# Antibody Fv variants against ribonuclease P protein component 2

Target, ribonuclease P protein component 2 from Pyrococcus horikoshii: MMRKLKTLPPTLRDKNRYIAFEIISDGDFTKDEVKELIWKSSLEVLGETGTAIVKPWLIKFDPNTKTGIVRCDREYVEYLRFALMLVSEFNGKRLIIRTLGVSGTIKRLKRKFLAKYGWK

Starting Fv, with heavy (HC) and light (LC) chains each numbered sequentially: VH: QVQLVQSGAEVKKPGASVKVSCKASGYTSTFGFLNWMRQAPGQGLEWMGWILISYGVTTYADKFQGRVTFTLDTSISTAYMELSRLRSDDTAVYYCARYGLPNTPDADKVIWGQGTLVTVSS VL: DVVMTQSPLSLPVTLGQPASISCRSSQSLDDSVAPFQLHWYLQKPGQSPQLLIYEASNRASGVPDRFSGSGSGTDFTLKISRVEAEDVGVYYCMQEPNPLSTFGQGTKLEIK

Co-folded model of the target and the binder:
Amino acid sequence: MMRKLKTLPPTLRDKNRYIAFEIISDGDFTKDEVKELIWKSSLEVLGETGTAIVKPWLIKFDPNTKTGIVRCDREYVEYLRFALMLVSEFNGKRLIIRTLGVSGTIKRLKRKFLAKYGWK
Amino acid sequence: QVQLVQSGAEVKKPGASVKVSCKASGYTSTFGFLNWMRQAPGQGLEWMGWILISYGVTTYADKFQGRVTFTLDTSISTAYMELSRLRSDDTAVYYCARYGLPNTPDADKVIWGQGTLVTVSS
Amino acid sequence: DVVMTQSPLSLPVTLGQPASISCRSSQSLDDSVAPFQLHWYLQKPGQSPQLLIYEASNRASGVPDRFSGSGSGTDFTLKISRVEAEDVGVYYCMQEPNPLSTFGQGTKLEIK
Repeated sequence: MMRKLKTLPPTLRDKNRYIAFEIISDGDFTKDEVKELIWKSSLEVLGETGTAIVKPWLIKFDPNTKTGIVRCDREYVEYLRFALMLVSEFNGKRLIIRTLGVSGTIKRLKRKFLAKYGWK
Repeated sequence: QVQLVQSGAEVKKPGASVKVSCKASGYTSTFGFLNWMRQAPGQGLEWMGWILISYGVTTYADKFQGRVTFTLDTSISTAYMELSRLRSDDTAVYYCARYGLPNTPDADKVIWGQGTLVTVSS
Repeated sequence: DVVMTQSPLSLPVTLGQPASISCRSSQSLDDSVAPFQLHWYLQKPGQSPQLLIYEASNRASGVPDRFSGSGSGTDFTLKISRVEAEDVGVYYCMQEPNPLSTFGQGTKLEIK
């Protein structure tokens, strides 16, 4: 039985970190494919228990620049980064996932690491 | 070109189970999150959960936890939703859907099945 | 988990007049996160739902520019600047799975 967490204002107890990333590939990827490959990587490297602890979730992906933002638990950023580094192929398309930076807020993350890709 | 085709209408008695199929065509190389929803007559849409097609990992809405199971047969590109211990208030149209792709260049890749009416009558 | 509350639930509108539908989530997220996950669907009579607005404010392909979306935090609004007969149906706001999803109760738009 999974314990339900009661709602609390996320901004007061934000336990999240945001990773800006770039997919380097000759192929194109949709947001849904990127959500799946992030989950695939986490499950393969960390297992179901590890994935439940890390809580990876794609926030936004721009298919034109192949850049995006993934959220995870603030204490487990390095675990997710490691899992993403191991990705080399998805749906017959070769790729590398490059971590651009990490921040506690999306505003700071965009300003520091995504502005050069046209993120506002 | 891409379609999700669901199994036909079913009539069940309370206490029984139902298994609705959802077959993908045109999706030979694509995997993703397949969502299941239902809509009771005259009511709103209700999300039931999703299955990650590549790995069979599932998440169920709390209301359905313990009664619903999503499964896959990848050899025939078909997903299944099984709901057990049926009650009269489970009468609804059940949908499978692949939420797309809203921030892609082609947002019309949001795909819904045609729906499957399940009637639970005493 | 998240509850999405729509207002109004029934919206009779005179043809050619504006309409406004609000959606409120039970959880407050960072303003810069919440719009990425809030979408609007229209279910016309006898049809499956169709995507109307994604990520709070972006129109899906083929959606007329009389439809607009806005909002942040917990509060989101869908506006129709001039209602047409083809706009009849039930409008739903929806939170994209993360990992759980939910729909608002729906707003039935009718022509008076």

Every structure and binding outcome below was computed, and none was measured.

## 1. HC Asn103→Trp

Relative to the starting design, HC Asn103→Trp weakened the predicted interaction. This put a bulky indole in place of a small amide in CDR-H3. Neither design could be placed reliably on the target, so contacts offered no explanation. The start remained the current lead.

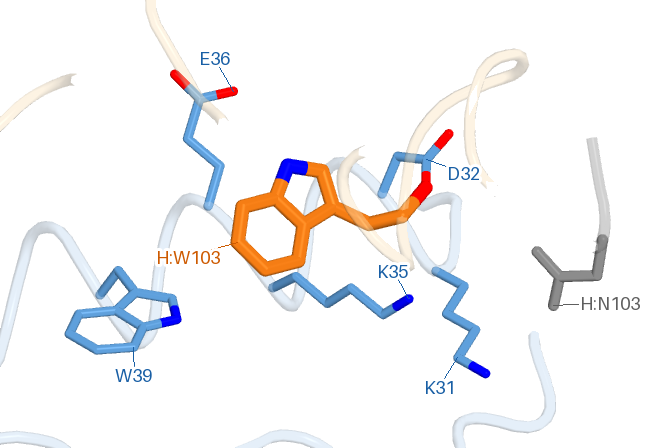
HC Asn103→Trp, with the old binder overlaid on the new pose, the old side chain in gray, the new in orange, and target Lys31, Asp32, Lys35, Glu36 and Trp39 in blue. These views use one predicted model apiece and draw its polar contacts as dashes; a bond that most other predictions lack is treated as absent in the text.

## 2. LC Asn98→Pro

In a word, the predicted effect of LC Asn98→Pro was neutral. Proline restricts the backbone, but the binding geometry was uncertain with or without it at this CDR-L3 position. The change was not kept.

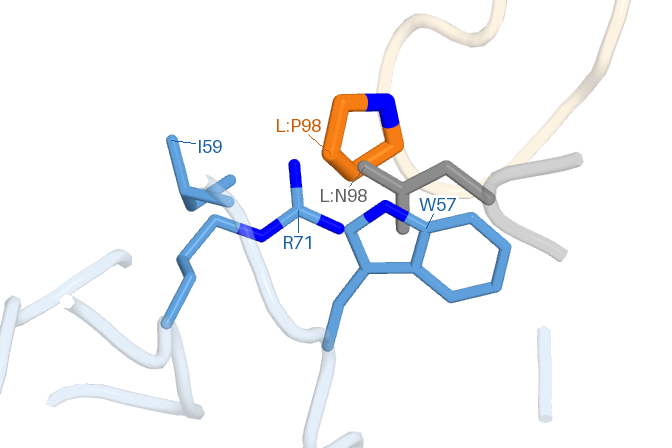
LC Asn98→Pro with target Trp57, Ile59 and Arg71.

## 3. LC Pro97→Phe

LC Pro97→Phe was marked as probably a better binder, according to the prediction. The complex now had a defined pose, in which the new CDR-L3 ring grazed target Pro10. So light a contact hardly explained the gain, and freeing the backbone from proline may also have mattered. This candidate became the current lead.

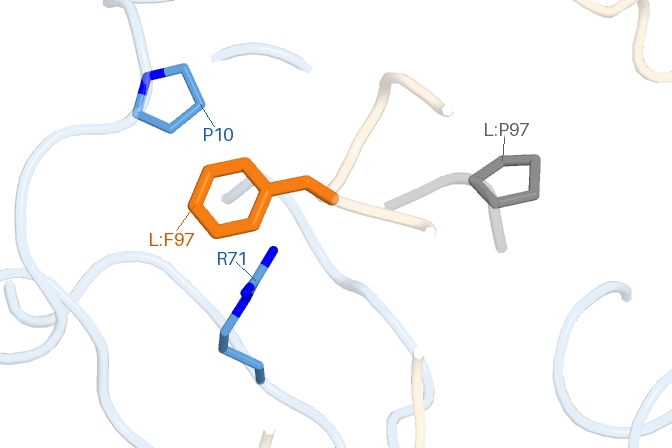
LC Pro97→Phe with target Pro10 and Arg71, the old binder overlaid on the new pose.

## 4. HC Ala107→Asn

The HC Ala107→Asn candidate was predicted to be a worse binder than the current lead. The CDR-H3 alanine had made no lasting target contact, yet the pose became uncertain with asparagine. Any effect was presumably indirect, perhaps through loop shape. Alanine stayed.

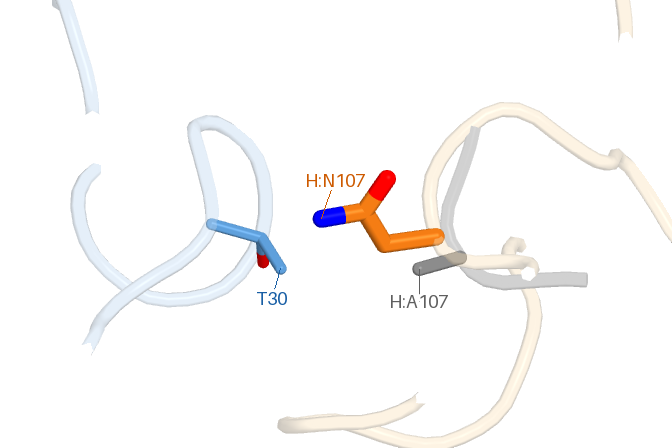
HC Ala107→Asn with target Thr30.

## 5. LC Pro99→Asn

With LC Pro99→Asn, modelled association was strongly disfavored relative to the current lead. This CDR-L3 proline had no steady partner on the target, but the candidate lost its defined pose. A small polar residue may have supported the loop less well than a nonpolar one. The change was dropped.

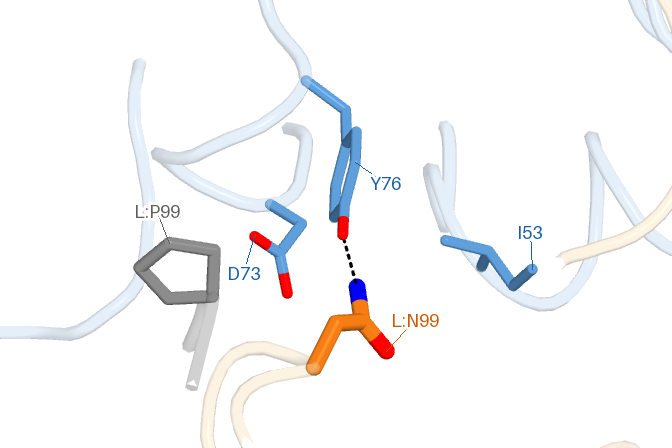
LC Pro99→Asn with target Ile53, Asp73 and Tyr76, the old binder overlaid on the new pose.

## 6. LC Glu96→Asp

Compared with the current lead, LC Glu96→Asp made the predicted interaction far weaker. The CDR-L3 glutamate had brushed target Lys35 and Trp57, whereas aspartate gave no reliable placement. The charge was the same, suggesting that the extra methylene helped the carboxylate reach toward the lysine. Glutamate was retained.

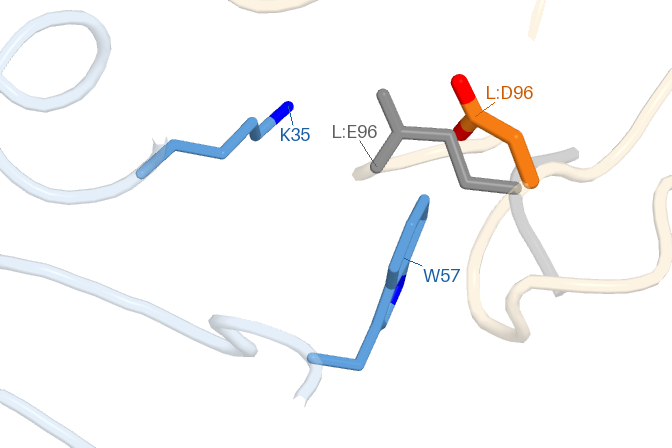
LC Glu96→Asp with target Lys35 and Trp57.

## 7. HC Tyr99→Asn and LC Phe36→Gln

In short, HC Tyr99→Asn with LC Phe36→Gln was predicted to be far worse. The CDR-H3 tyrosine had only skimmed target Asp32, while the CDR-L1 phenylalanine had rested against Ile59 and Lys60 on a target strand. With both rings replaced by amides, the pose was uncertain. Lost hydrophobic packing was a plausible cause, but the two effects could not be separated. Neither change was kept.

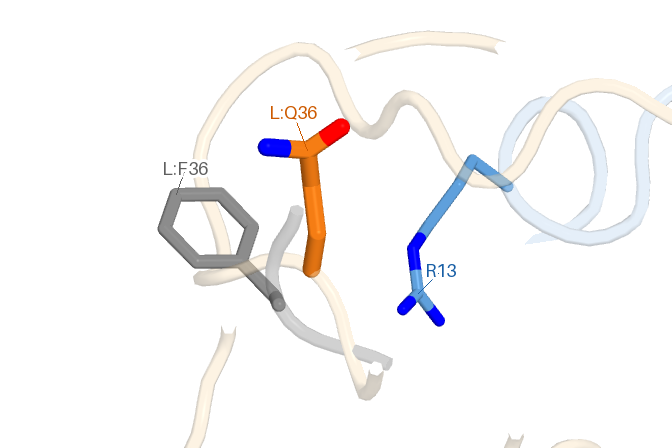
LC Phe36→Gln with target Arg13, the old binder overlaid on the new pose.

## 8. LC Asn98→Pro

Retried alongside LC Phe97, LC Asn98→Pro was marked as probably a worse binder in the prediction. In the current lead the asparagine lay against target Trp57, and proline left no dependable pose. The same change may have looked neutral earlier because there had been no settled interface to disturb. It was set aside.

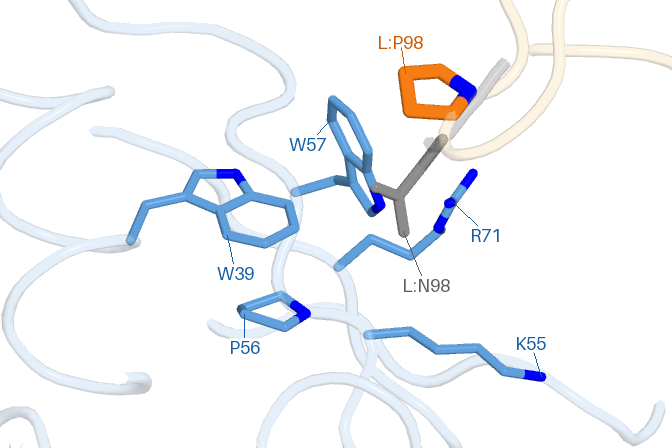
LC Asn98→Pro with target Trp39, Pro56, Trp57 and Arg71.

## 9. HC Tyr99→Pro

The HC Tyr99→Pro candidate was predicted to bind better than the current lead. Proline sat against Asp32 on a target helix, which tyrosine had scarcely reached. Elsewhere, HC Phe31 gained contact with target Glu36, and LC Val33 left target Tyr18. The compact, rigid residue may have seated the heavy chain more snugly on that helix. This candidate became the current lead.

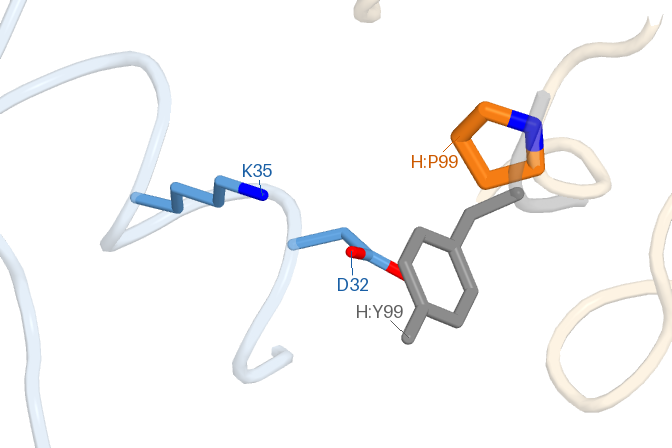
HC Tyr99→Pro with target Asp32 and Lys35.

## 10. LC Asn98→Leu

For the candidate carrying LC Asn98→Leu, computed association was on par with the current lead. Leucine gave up a hydrogen bond to the backbone of target Pro56, kept contact with Trp57 and added Arg71. HC Trp50 also met target Trp57 and LC Val33 regained target Tyr18, but LC Asp30 came near the like charge of target Asp14. Gains and losses may have cancelled, and asparagine stayed.

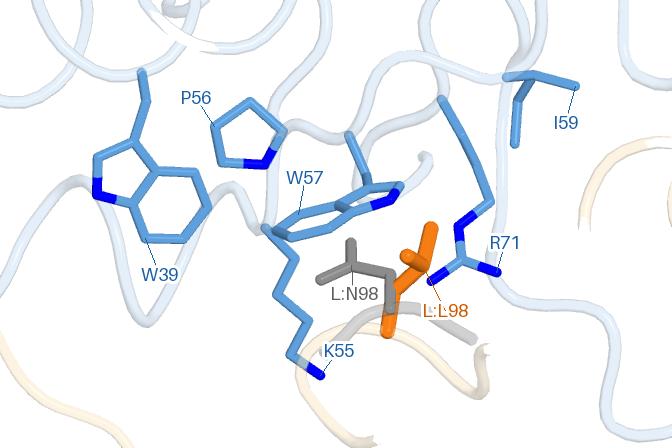
LC Asn98→Leu with target Trp39, Pro56, Trp57 and Arg71.

## 11. HC Phe31→Tyr and HC Asp106→Gly

Relative to the current lead, HC Phe31→Tyr with HC Asp106→Gly strengthened the predicted interaction. Either ring in CDR-H1 leaned on target Glu36, and neither residue at HC position 106 in CDR-H3 held a steady target contact. The contacts therefore did not show whether the added hydroxyl, the removed charge or a more flexible loop helped. Both changes entered the current lead.

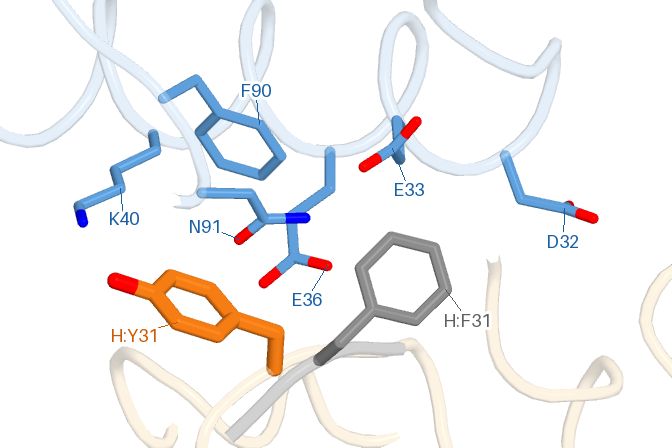
HC Phe31→Tyr with target Glu33, Glu36, Lys40 and Asn91.

## 12. HC Gly106→Asp and LC Ser32→Glu

The one-word prediction for HC Gly106→Asp with LC Ser32→Glu was neutral. The restored aspartate still had no steady target partner. In CDR-L1, serine's hydrogen bonds to target Lys60 and Lys110 gave way to a glutamate salt bridge with Lys110 and contact with Ile106.

The pose also shifted: HC Val57 met target Met2, HC Thr59 and Tyr60 engaged target Lys4, and HC Tyr31 left target Glu36. This looked like an even trade, and neither change was kept.

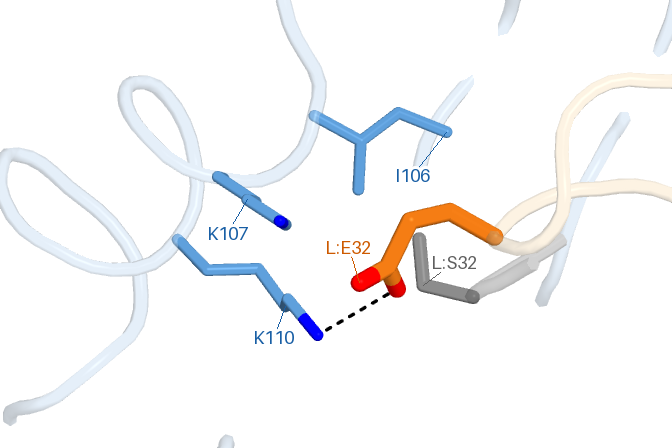
LC Ser32→Glu with target Ile106, Lys107 and Lys110, the old binder overlaid on the new pose.

## 13. LC Pro99→Asn and LC Leu100→Asn

The prediction marked LC Pro99→Asn with LC Leu100→Asn as probably a worse binder. LC position 99 touched target Trp57 before and after, while position 100 made no lasting contact. LC Asn98 gained a hydrogen bond to target Arg71. However, LC Glu96 lost its salt bridge to target Lys35, LC Gln37 its hydrogen bond to the target Ile59 backbone, and HC Tyr31 its contact with target Glu36. The polar pair may have unsettled CDR-L3 and the wider interface, and it was dropped.

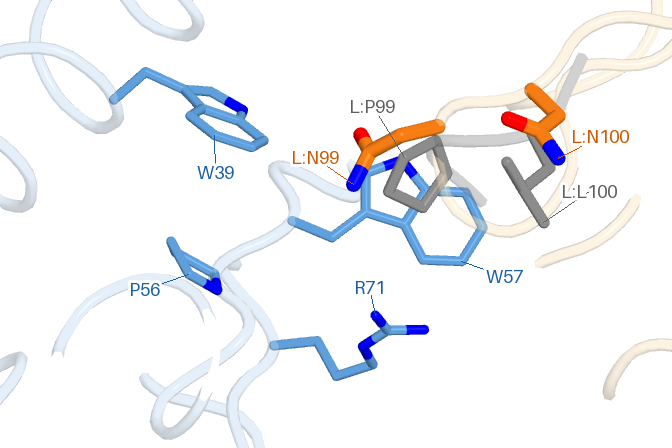
LC Pro99→Asn and LC Leu100→Asn with target Trp39, Pro56, Trp57 and Arg71.

## 14. HC Tyr31→Ser and LC Pro99→Met

The candidate with HC Tyr31→Ser and LC Pro99→Met was predicted to bind about as well as the current lead. Serine only grazed target Glu36 and Asn91, where tyrosine had rested on Glu36. Methionine kept target Trp57 and reached Trp39, while LC Asp1 and Gln27 gained hydrogen bonds to target Thr7. These additions may have offset the lost ring. Neither change was kept.

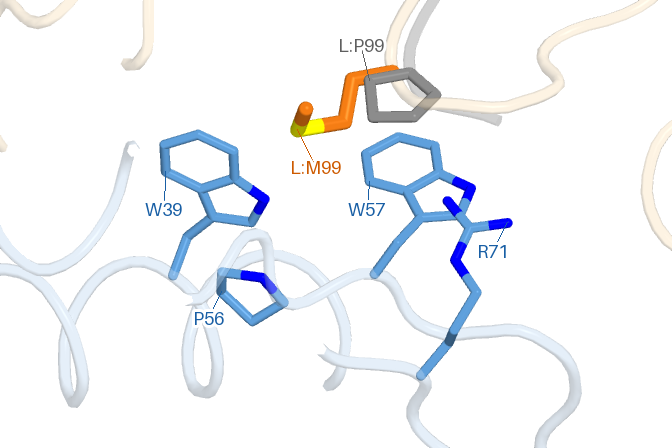
LC Pro99→Met with target Trp39, Pro56, Trp57 and Arg71.

## Overall lead and target preferences

Candidate 11 was the overall best, carrying LC Pro97→Phe, HC Tyr99→Pro, HC Phe31→Tyr and HC Asp106→Gly. It was predicted to bind far better than the start, with moderate confidence in its interface.

Its sequence: VH: QVQLVQSGAEVKKPGASVKVSCKASGYTSTYGFLNWMRQAPGQGLEWMGWILISYGVTTYADKFQGRVTFTLDTSISTAYMELSRLRSDDTAVYYCARPGLPNTPGADKVIWGQGTLVTVSS VL: DVVMTQSPLSLPVTLGQPASISCRSSQSLDDSVAPFQLHWYLQKPGQSPQLLIYEASNRASGVPDRFSGSGSGTDFTLKISRVEAEDVGVYYCMQEFNPLSTFGQGTKLEIK

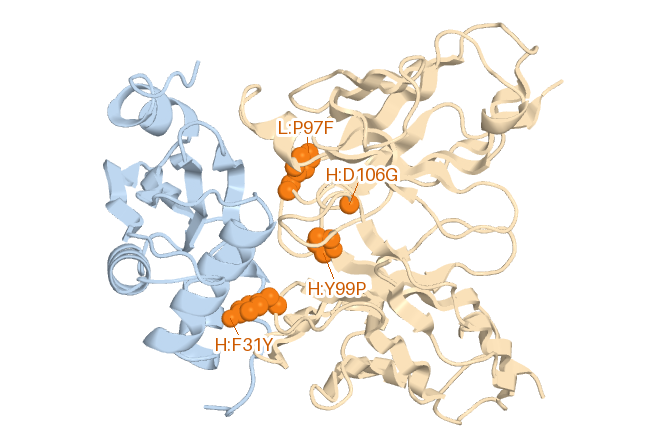
The whole final complex, with the target pale blue, the binder pale orange and side chains that differ from the start as orange spheres.

On the heavy chain, the predictions favored mostly aromatic and nonpolar side chains against the target's helical surface. HC Tyr31, Phe33, Trp50 and Leu52 together covered target Lys35, Glu36 and Trp39, with HC Gly32 and Ser54 hydrogen bonding to Glu36. HC Tyr55 and Val57 met target Leu43, and the compact HC Pro99 and Pro102 fitted against target Asp32 and Glu33.

On the light chain, they favored acidic residues facing lysines: a long one at LC Glu96 for target Lys31 and Lys35, and LC Asp30 for target Lys110. The target's strands took nonpolar packing, from LC Val33 and Phe36 on target Ile59 and Lys60, and from LC Pro99 on target Trp57. Hydrogen bonds joined LC Gln37 to the target Ile59 backbone and the LC Phe97 backbone to target Arg71.

The predictions disfavored shortening LC Glu96, proline at LC 97 or (once a pose had formed) LC 98, asparagine at LC 99 or HC 107, tryptophan at HC 103, and paired amides at HC 99 and LC 36. Several of these positions had little or no target contact, so residues that may shape the loops deserve as much care as those that touch the target.